Redesigning an antibody Fv against a bacterial response regulator

The surface covered by this antibody was a short, mostly hydrophobic loop and the helices around it, which carried both acidic and basic side chains. It belonged to a bacterial response regulator transcription factor. The structures were all models, and each outcome reflects a computed assessment of the interface, with no affinity measured.

The target sequence was: MRGTSRSWRPPPFPEEALTEKEHRVLDLLAQGMTNKQIGAAVFLAEGTVKNYVSRIMEKLHAHTRTELALRAARRR

The starting Fv was: VH: QVQLVQSGAEVKKPGASVKVSCKASGYTFTDHLINWVRQAPGQGLEWMGWISPSDGDANYAQKVQGRVTMTADTSTSTAYMDLRSLRSDDTAVYYCARLDEVDDGSDDENLVVWGQGTTVTVSS VL: DIVMTQTPLSLSVTPGQPASISCKSSQSLLYKYGTHLLYWYLQKPGQPPQLLIYEASKRYSGVPDRFSGSGSGTDFTLKISRVEAEDVGIYYCMQTYSPPPTFGQGTKVEIK

The two are predicted to dock like this:
């Protein structure tokens, strides 16, 4: 469990977690790749990757790319 | 239904150019890369590069760098591969393909889609 | 570039018998959490390639269960439990672990 910010919610069920492609995007982001580099790896346009990152940030309640990268690194 | 429909067969002489078209339908054209892959007679598949329709950026395999230009026309949802200074060893079937990474949680039913192929024959 | 090496390059099989194709990569394709970024394609005569297996072992939509993939690290295998006439063609492995994507040389499967 991680710390809460302003309101507590029960942990999401596994089906509400990241999809496998969302995990892939998150892991590449955590390696320091740009959205363009991530797109090259998964064969998506940069704008589509940007939408994936936004969706991941919403699911993980992250407000910055750096916060998102730190969470990916700590989920070991 | 996602489809990639390519232009017809071409016969060219050495030194000429060829421009193959790939018309996309059934999806948002600007969301995905279009890859080009060729196959010489009796040989395997060789990746040539990709084009990003959203911004026109392209990436080319080193073997064809300098002789190839990949473009996209978003108004017609059509990608193009222009290969110049043709040689006999450019004789091949040329494919366009969406090669999106496949996973279990994808929102898109047709993540990997290949065009039907375009035969280019270079002979003197 | 990651080099993909397939063996055998040609395979002649009696209908109804199993077939096995090997693919070796020049470096590990293991991604985090046990995922291997390795694909298997079949190219039937006169057709574009069609995807059979993704993540080394998962069947793509619509692929019969007689096809199975296995392996890890640098060594991968595609098996066909009972070869049918419609399975004739050239089989390719492909990696997407590191750009550019690269293919094996192909394994031609024929019916005896």
């Amino acid at each position: 469990m991680r710390g809460t910010s302003r309101s507590w919610r029960p942990p999401p069920f596994p089906e509400e977690a990241l999809t496998e492609k969302e995990h892939r995007v998150l892991d590449l982001l955590a390696q320091g790749m740009t959205n363009k580099q991530i797109g090259a790896a998964v064969f998506l346009a940069e704008g589509t990757v940007k939408n994936y990152v936004s969706r991941i940030m919403e699911k993980l309640h992250a407000h910055t790319r750096t916060e998102l990268a730190l969470r990916a690194a700590r989920r070991r | 239904q996602v489809q990639l429909v390519q232009s017809g067969a071409e016969v060219k002489k050495p030194g000429a150019s060829v421009k193959v078209s790939c018309k996309a339908s059934g999806y948002t054209f600007t969301d995905h890369l279009i890859n080009w892959v060729r196959q010489a007679p009796g040989q395997g598949l060789e990746w040539m590069g990709w084009i990003s329709p959203s911004d026109g950026d392209a990436n080319y395999a080193q073997k064809v760098q300098g002789r190839v230009t990949m473009t996209a026309d978003t108004s017609t949802s059509t990608a193009y591969m222009d290969l110049r200074s043709l040689r006999s060893d450019d004789t091949a079937v040329y494919y366009c393909a969406r090669l999106d990474e496949v996973d279990d949680g994808s929102d898109d039913e047709n993540l990997v889609v290949w065009g039907q192929g375009t035969t280019v024959t270079v002979s003197s | 570039d990651i080099v993909m090496t397939q063996t055998p390059l040609s395979l002649s099989v009696t209908p109804g018998q199993p077939a096995s194709i090997s693919c070796k990569s020049s470096q590990s394709l293991l991604y985090k959490y046990g995922t291997h970024l390795l694909y298997w394609y079949l190219q039937k005569p006169g057709q574009p390639p069609q995807l059979l297996i993704y993540e080394a072992s998962k069947r793509y939509s619509g692929v019969p269960d007689r096809f199975s993939g296995s392996g890890s690290g640098t060594d991968f295998t595609l098996k066909i439990s009972r070869v049918e006439a419609e399975d004739v063609g050239i089989y390719y492995c492909m990696q997407t672990y590191s750009p550019p994507p690269t293919f094996g040389q192909g394994t031609k499967v024929e019916i005896k």

Antibody residues are marked VH or VL and numbered sequentially along each chain. Each mutant was compared with the parent sequence, meaning the best design up to that point.

We begin with VL T35K, in CDR-L1, where the threonine had no steady contact with the target. The modelled interface improved. The lysine formed a salt bridge with target E20, probably supplying a welcome positive charge to a glutamate that otherwise had acidic antibody residues nearby. This mutant became the parent sequence.

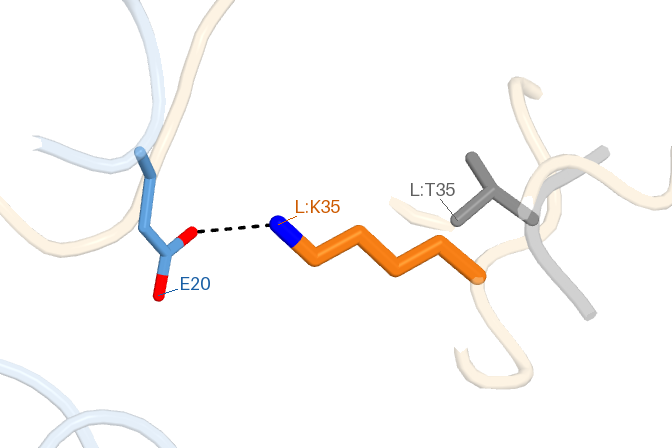
VL T35K beside target E20, with the old side chain gray, the new one orange and target residues blue. Dashes in these pictures mark polar contacts in a single prediction; the text follows the consensus of the predictions, so the two can differ.

The next mutant was VH L99G + VL Y31L. The CDR-H3 leucine grazed target F43, while the CDR-L1 tyrosine lay against target R24 and D27 and hydrogen-bonded to D27. The pair was predicted to weaken binding greatly, and no reliable pose emerged. Leucine cannot make the tyrosine's hydrogen bond, and glycine may have loosened CDR-H3; either could have been responsible.

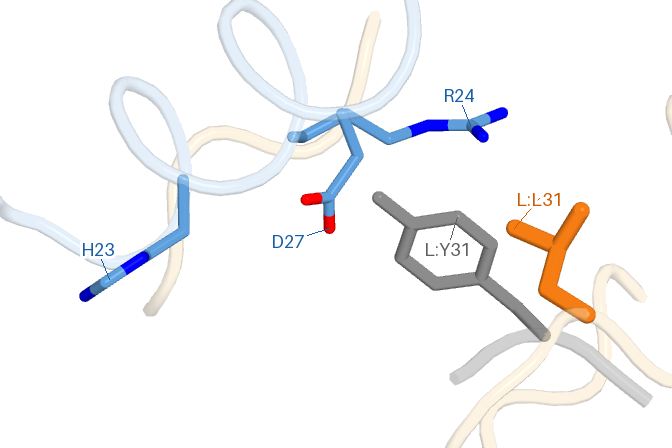
VL Y31L overlaid on the parent's pose, with target H23, R24 and D27.

VH L33M + VH D104Y changed a CDR-H1 leucine resting on target F43 and L44, and a CDR-H3 aspartate pressed against the like charge of target E20. The modelled interface deteriorated sharply, leaving the Fv without a convincing placement. Any relief from removing the acid was perhaps outweighed by the tyrosine's bulk or the methionine's different shape.

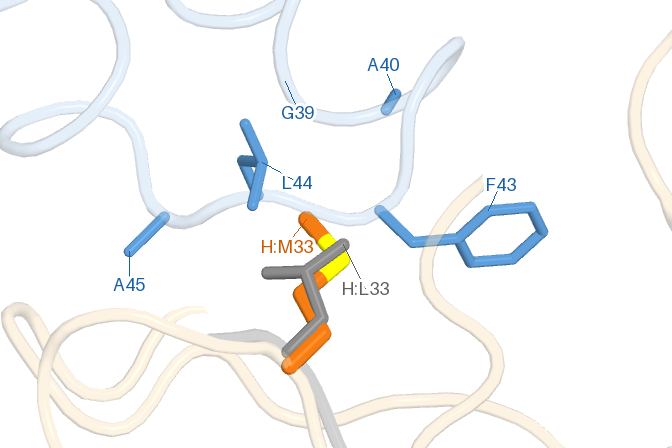
VH L33M with target G39, A40, F43, L44 and A45.

VH D103N + VH D104N turned neighbouring CDR-H3 acids into amides. Both aspartates touched target E20, and VH D103 also contacted target K21 and hydrogen-bonded to its backbone. This was predicted to strengthen binding. VH N103 still lay against E20 and hydrogen-bonded to K21, VH N104 only brushed E20, and VL E55 was no longer close to that glutamate. Removing negative charge while preserving size and polarity probably eased repulsion. Both replacements were carried forward.

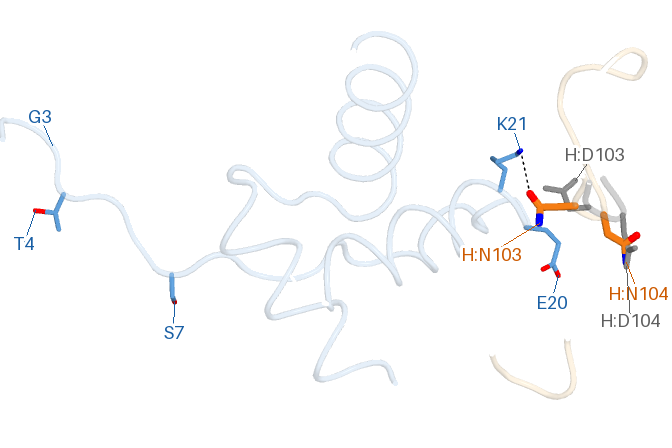
VH D103N + VH D104N with target residues including E20 and K21.

In CDR-H1 came VH H32E + VH L33N. The histidine lightly touched target F43, L44 and A45, and the leucine sat against F43 and L44. The combination was predicted to be very harmful, and the model could not settle on a pose. A charge and an amide were plausibly poor partners for this greasy loop, since burying them costs their hydrogen bonds to water.

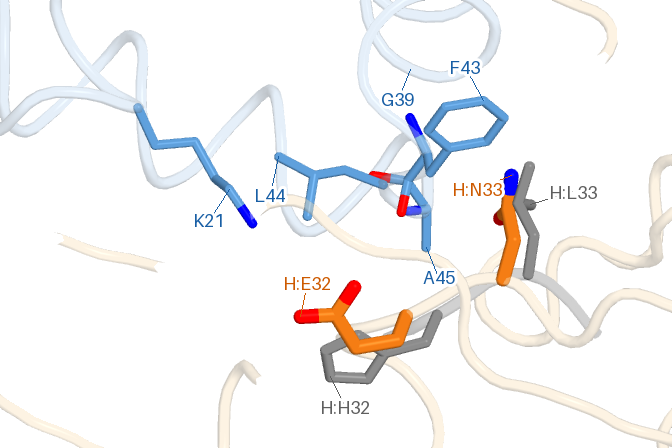
VH H32E + VH L33N with target K21, G39, F43, L44 and A45.

Then came VH D31F + VH S54Q. The CDR-H1 aspartate used its backbone to hydrogen-bond with target A45 and T48, and the CDR-H2 serine just reached A45. Together the replacements were predicted to be helpful. The phenylalanine kept those backbone bonds, while the longer glutamine lay on A45 and hydrogen-bonded to the backbone of target E46 and G47. Elsewhere, VH H32 settled against target L44, VH L33 gained a backbone hydrogen bond with target F43, and VH E109 gained a hydrogen bond to target Y52. The glutamine's reach offered a likely explanation, but neither replacement was tested alone. Both joined the parent sequence.

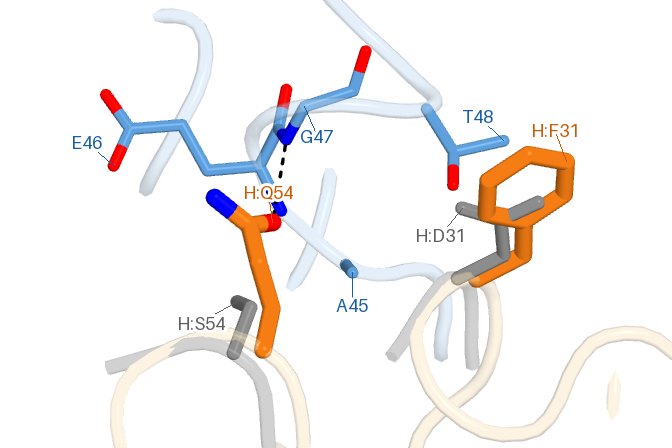
VH D31F + VH S54Q with target A45, E46, G47 and T48.

VH D57E + VH L111G lengthened a CDR-H2 acid that formed a salt bridge with target K36, and removed a CDR-H3 side chain with no lasting target contact. The modelled interface was about as good as before. Glutamate kept the bridge, presumably because a flexible lysine can meet either acid, and the glycine made no steady contact. VH D100 gained contact with target L44, while VH E109 lost its bond to target Y52. The parent sequence stayed.

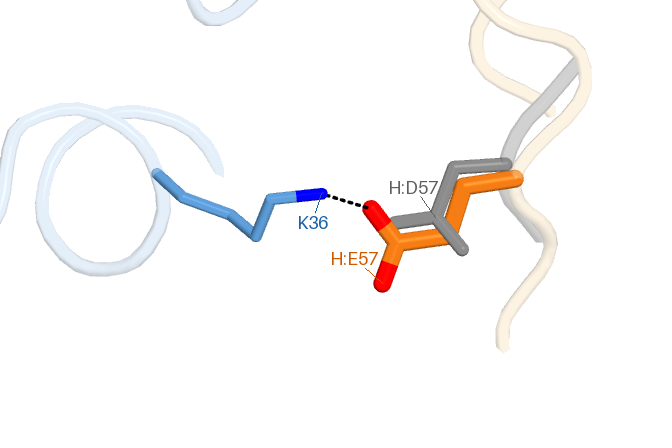
VH D57E beside target K36.

With VH W50I + VH E109R, the residues replaced were a CDR-H2 tryptophan lying on target A40 and F43, and the CDR-H3 glutamate that touched and hydrogen-bonded to target Y52. Predicted binding weakened severely, and no dependable pose was found. Isoleucine may have left F43 poorly covered, or the reversed charge may have clashed with nearby target K21.

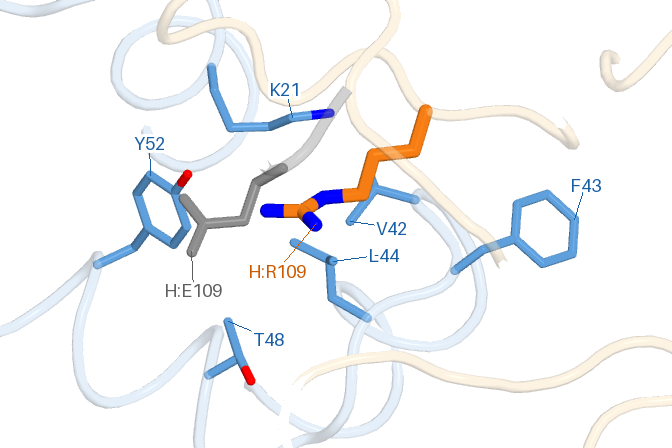
VH E109R overlaid on the parent's pose, with target residues including K21, T48 and Y52.

Next was VH L33Y + VH E101A. The leucine contacted target F43 and L44 and shared a backbone hydrogen bond with F43. The CDR-H3 glutamate lay against target R24 and V42, formed a salt bridge with R24, and hydrogen-bonded through its backbone to target K21 and V42. The result was a steep deterioration of the modelled interface, with no trustworthy pose. Alanine could not supply the salt bridge, and tyrosine may have crowded the loop.

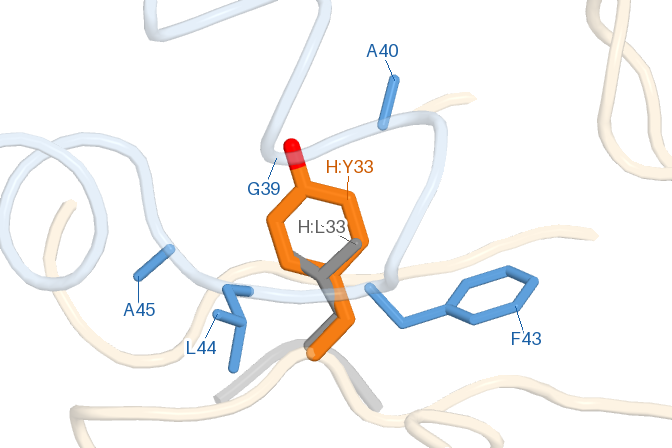
VH L33Y with target G39, A40, F43, L44 and A45.

VH H32V + VL P101N replaced the histidine resting on target L44 and a CDR-L3 proline resting on target F43. This was predicted to be harmful. Both new residues only skimmed the loop, and the pose shifted. VH N35 and VH W50 lost contact with F43, and VH Q54 lost its bond to target E46. New contacts, including a salt bridge from VH D100 to target K21, apparently did not compensate for the looser fit around F43.

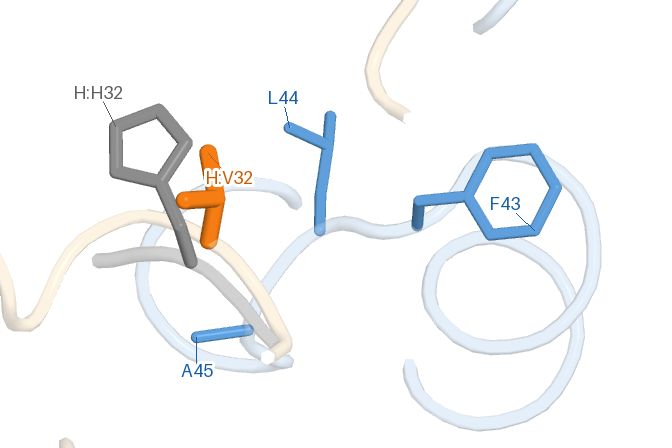
VH H32V with target F43, L44 and A45.

In VH D57E + VL M94F, the aspartate paired with target K36 was changed alongside a CDR-L3 methionine that had no regular target contact. The mutant was predicted to be harmless, though no better, and was not kept. The salt bridge survived, and the phenylalanine found no steady partner. VL Y31 gained a hydrogen bond to target R24 and contact with target L28, without evident benefit.

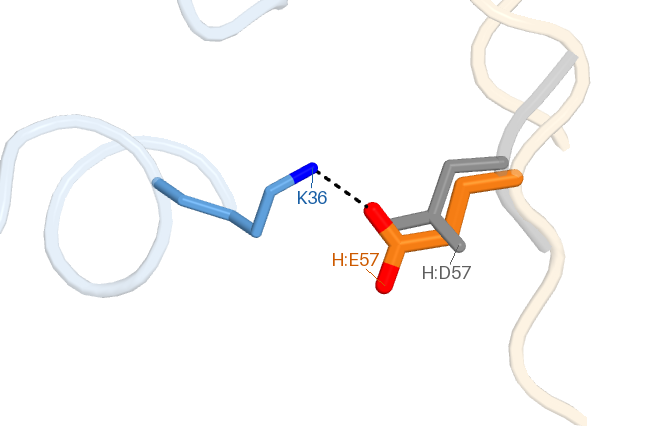
VH D57E with target K36.

VH A58T altered a CDR-H2 alanine that made no persistent contact with the target. Predicted binding was essentially unchanged. The threonine made none either, so this position probably lay outside the working interface, and the parent sequence was retained.

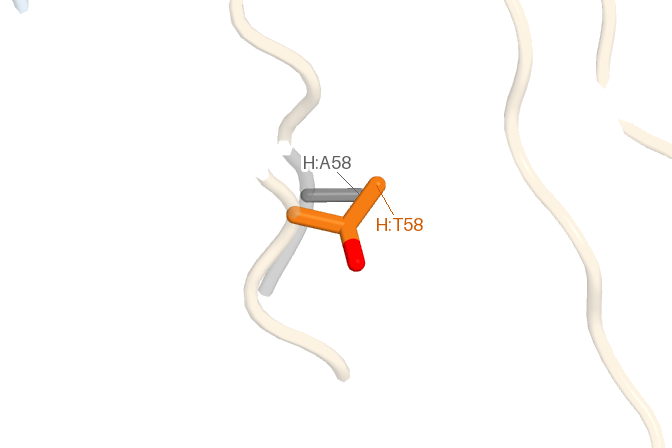
VH A58T, with no target residue close enough to be drawn.

Also in CDR-H2, VH S52Y replaced a serine that lightly touched target A45. Here the modelled interface deteriorated greatly. The tyrosine reached target K36, and some contacts appeared elsewhere, but VH H32 left target L44, VH Q54 no longer lay on A45, and VH L33 lost its backbone bond with target F43. The large ring seems to have wedged the antibody away from the loop.

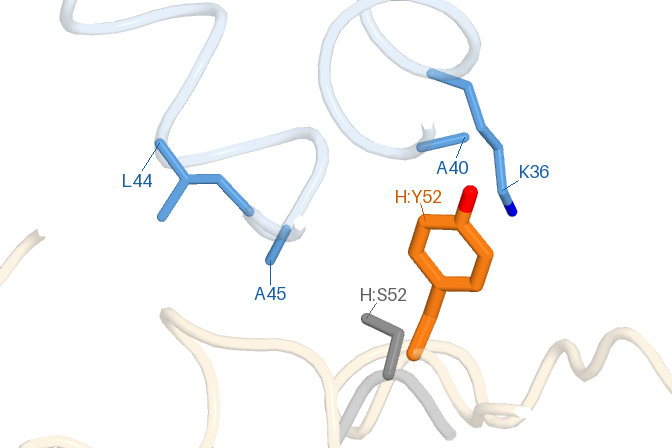
VH S52Y with target K36, A40, L44 and A45.

VH D57E + VH A58T combined replacements at the aspartate bridging to target K36 and the non-contacting alanine beside it. The modelled interface neither improved nor deteriorated appreciably. Glutamate lay against K36 and kept the bridge, threonine stayed out of contact, and VL Y31 gained a hydrogen bond to target R24. Either acid appeared to serve, and the parent sequence remained.

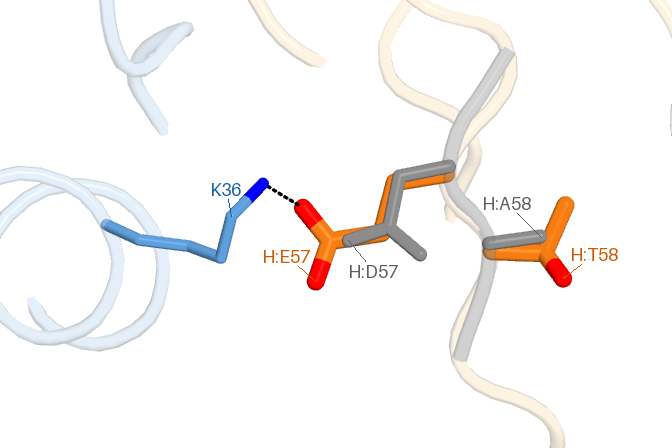
VH D57E + VH A58T with target K36.

VH F31L + VH L33Y changed the phenylalanine whose backbone bonded to target A45 and T48, and the leucine against target F43 and L44. This pair was predicted to be strongly harmful. The backbone bonds at both positions persisted, and the tyrosine added contacts with target G39, A40 and A45, including a hydrogen bond to the A40 backbone. VH Q54, however, lost its bond to target E46. These contacts hardly explained so large a decline, although both mutants containing VH L33Y fared badly.

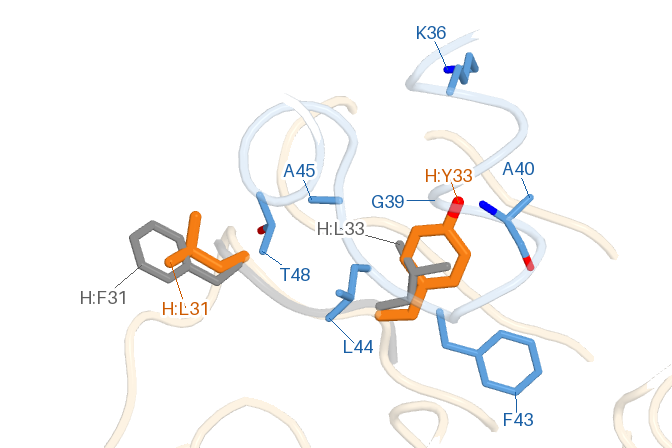
VH F31L + VH L33Y with target residues including A40, F43, L44, A45 and T48.

VH E101T replaced only the glutamate that formed a salt bridge with target R24 and backbone bonds with target K21 and V42. It was predicted to weaken binding. Threonine still touched V42 but lost the bridge and those bonds. VH W50, VH Q54 and VH N103 also lost contacts, while VH D100 gained a salt bridge with K21. The long acidic side chain probably helped hold CDR-H3 in place, consistent with the poor showing of the mutant containing alanine here.

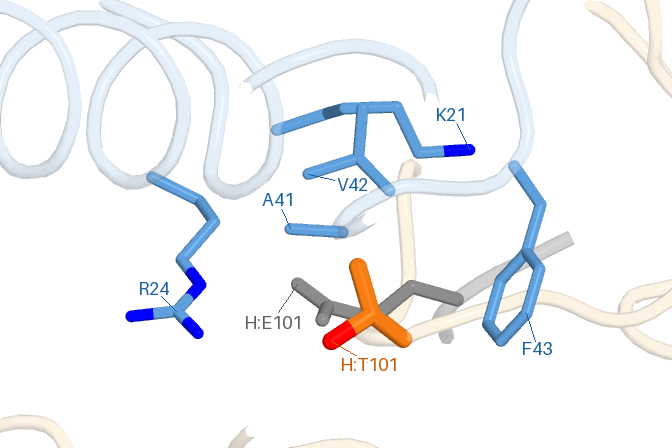
VH E101T with target K21, R24, A41, V42 and F43.

VL Y31W + VL T96V changed the tyrosine lying on target R24 and a CDR-L3 threonine lying on target F43. A large deterioration of the modelled interface followed. Tryptophan spread across target H23, R24 and D27 and hydrogen-bonded to D27, but the valine left F43 and merely brushed R24. Near target E20, VL K58 gained a salt bridge while VL E55 brought back a like charge. Lost packing on F43 may have outweighed the additions, though the blame could not be divided between the replacements.

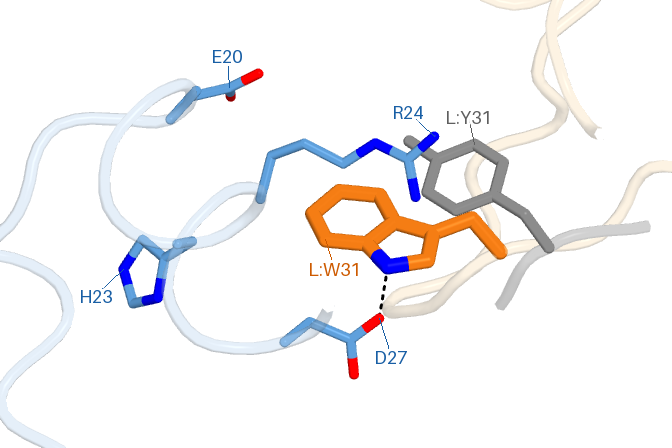
VL Y31W with target E20, H23, R24 and D27.

The best design overall was therefore VH D31F + VH S54Q + VH D103N + VH D104N + VL T35K. Its interface was modelled with confidence, and it was predicted to bind far better than the starting Fv.

Its sequence was: VH: QVQLVQSGAEVKKPGASVKVSCKASGYTFTFHLINWVRQAPGQGLEWMGWISPQDGDANYAQKVQGRVTMTADTSTSTAYMDLRSLRSDDTAVYYCARLDEVNNGSDDENLVVWGQGTTVTVSS VL: DIVMTQTPLSLSVTPGQPASISCKSSQSLLYKYGKHLLYWYLQKPGQPPQLLIYEASKRYSGVPDRFSGSGSGTDFTLKISRVEAEDVGIYYCMQTYSPPPTFGQGTKVEIK

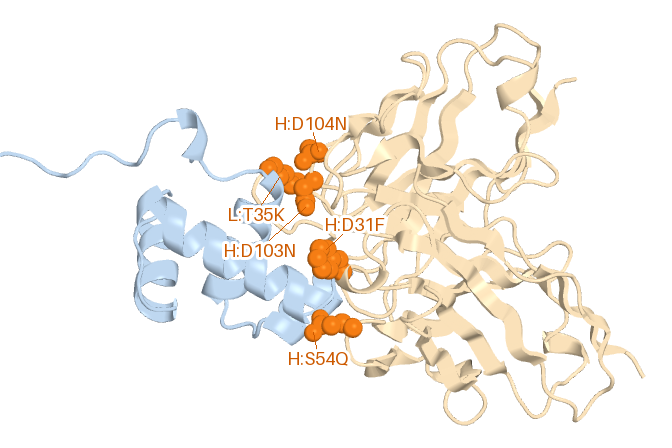
The final complex, with the target pale blue, the Fv pale orange and side chains that differ from the start as orange spheres.

What the predictions favored was a close fit around target F43 and L44, provided by VH H32, L33, N35 and W50 and by VL T96 and P101. That meant largely nonpolar or aromatic surfaces of the right size, with backbone hydrogen bonds from VH positions 31 and 33. Beside them, the preferred arrangement had a small residue at VH 52 and a glutamine at VH 54 reaching the backbone of target E46 and G47.

Around that centre, the predictions favored matched charges: lysine at VL 35 and neutral amides at VH 103 and 104 near target E20, glutamate at VH 101 for target R24, and either acid at VH 57 for target K36. The best design also kept VL Y31 against R24 and VH E109 bonded to target Y52. The things to avoid were extra acids near E20, bulk at VH 52 and, judging from paired replacements only, polar or larger residues at VH 33. Added contacts were no guarantee of a predicted gain, especially when the hold on the central loop slipped.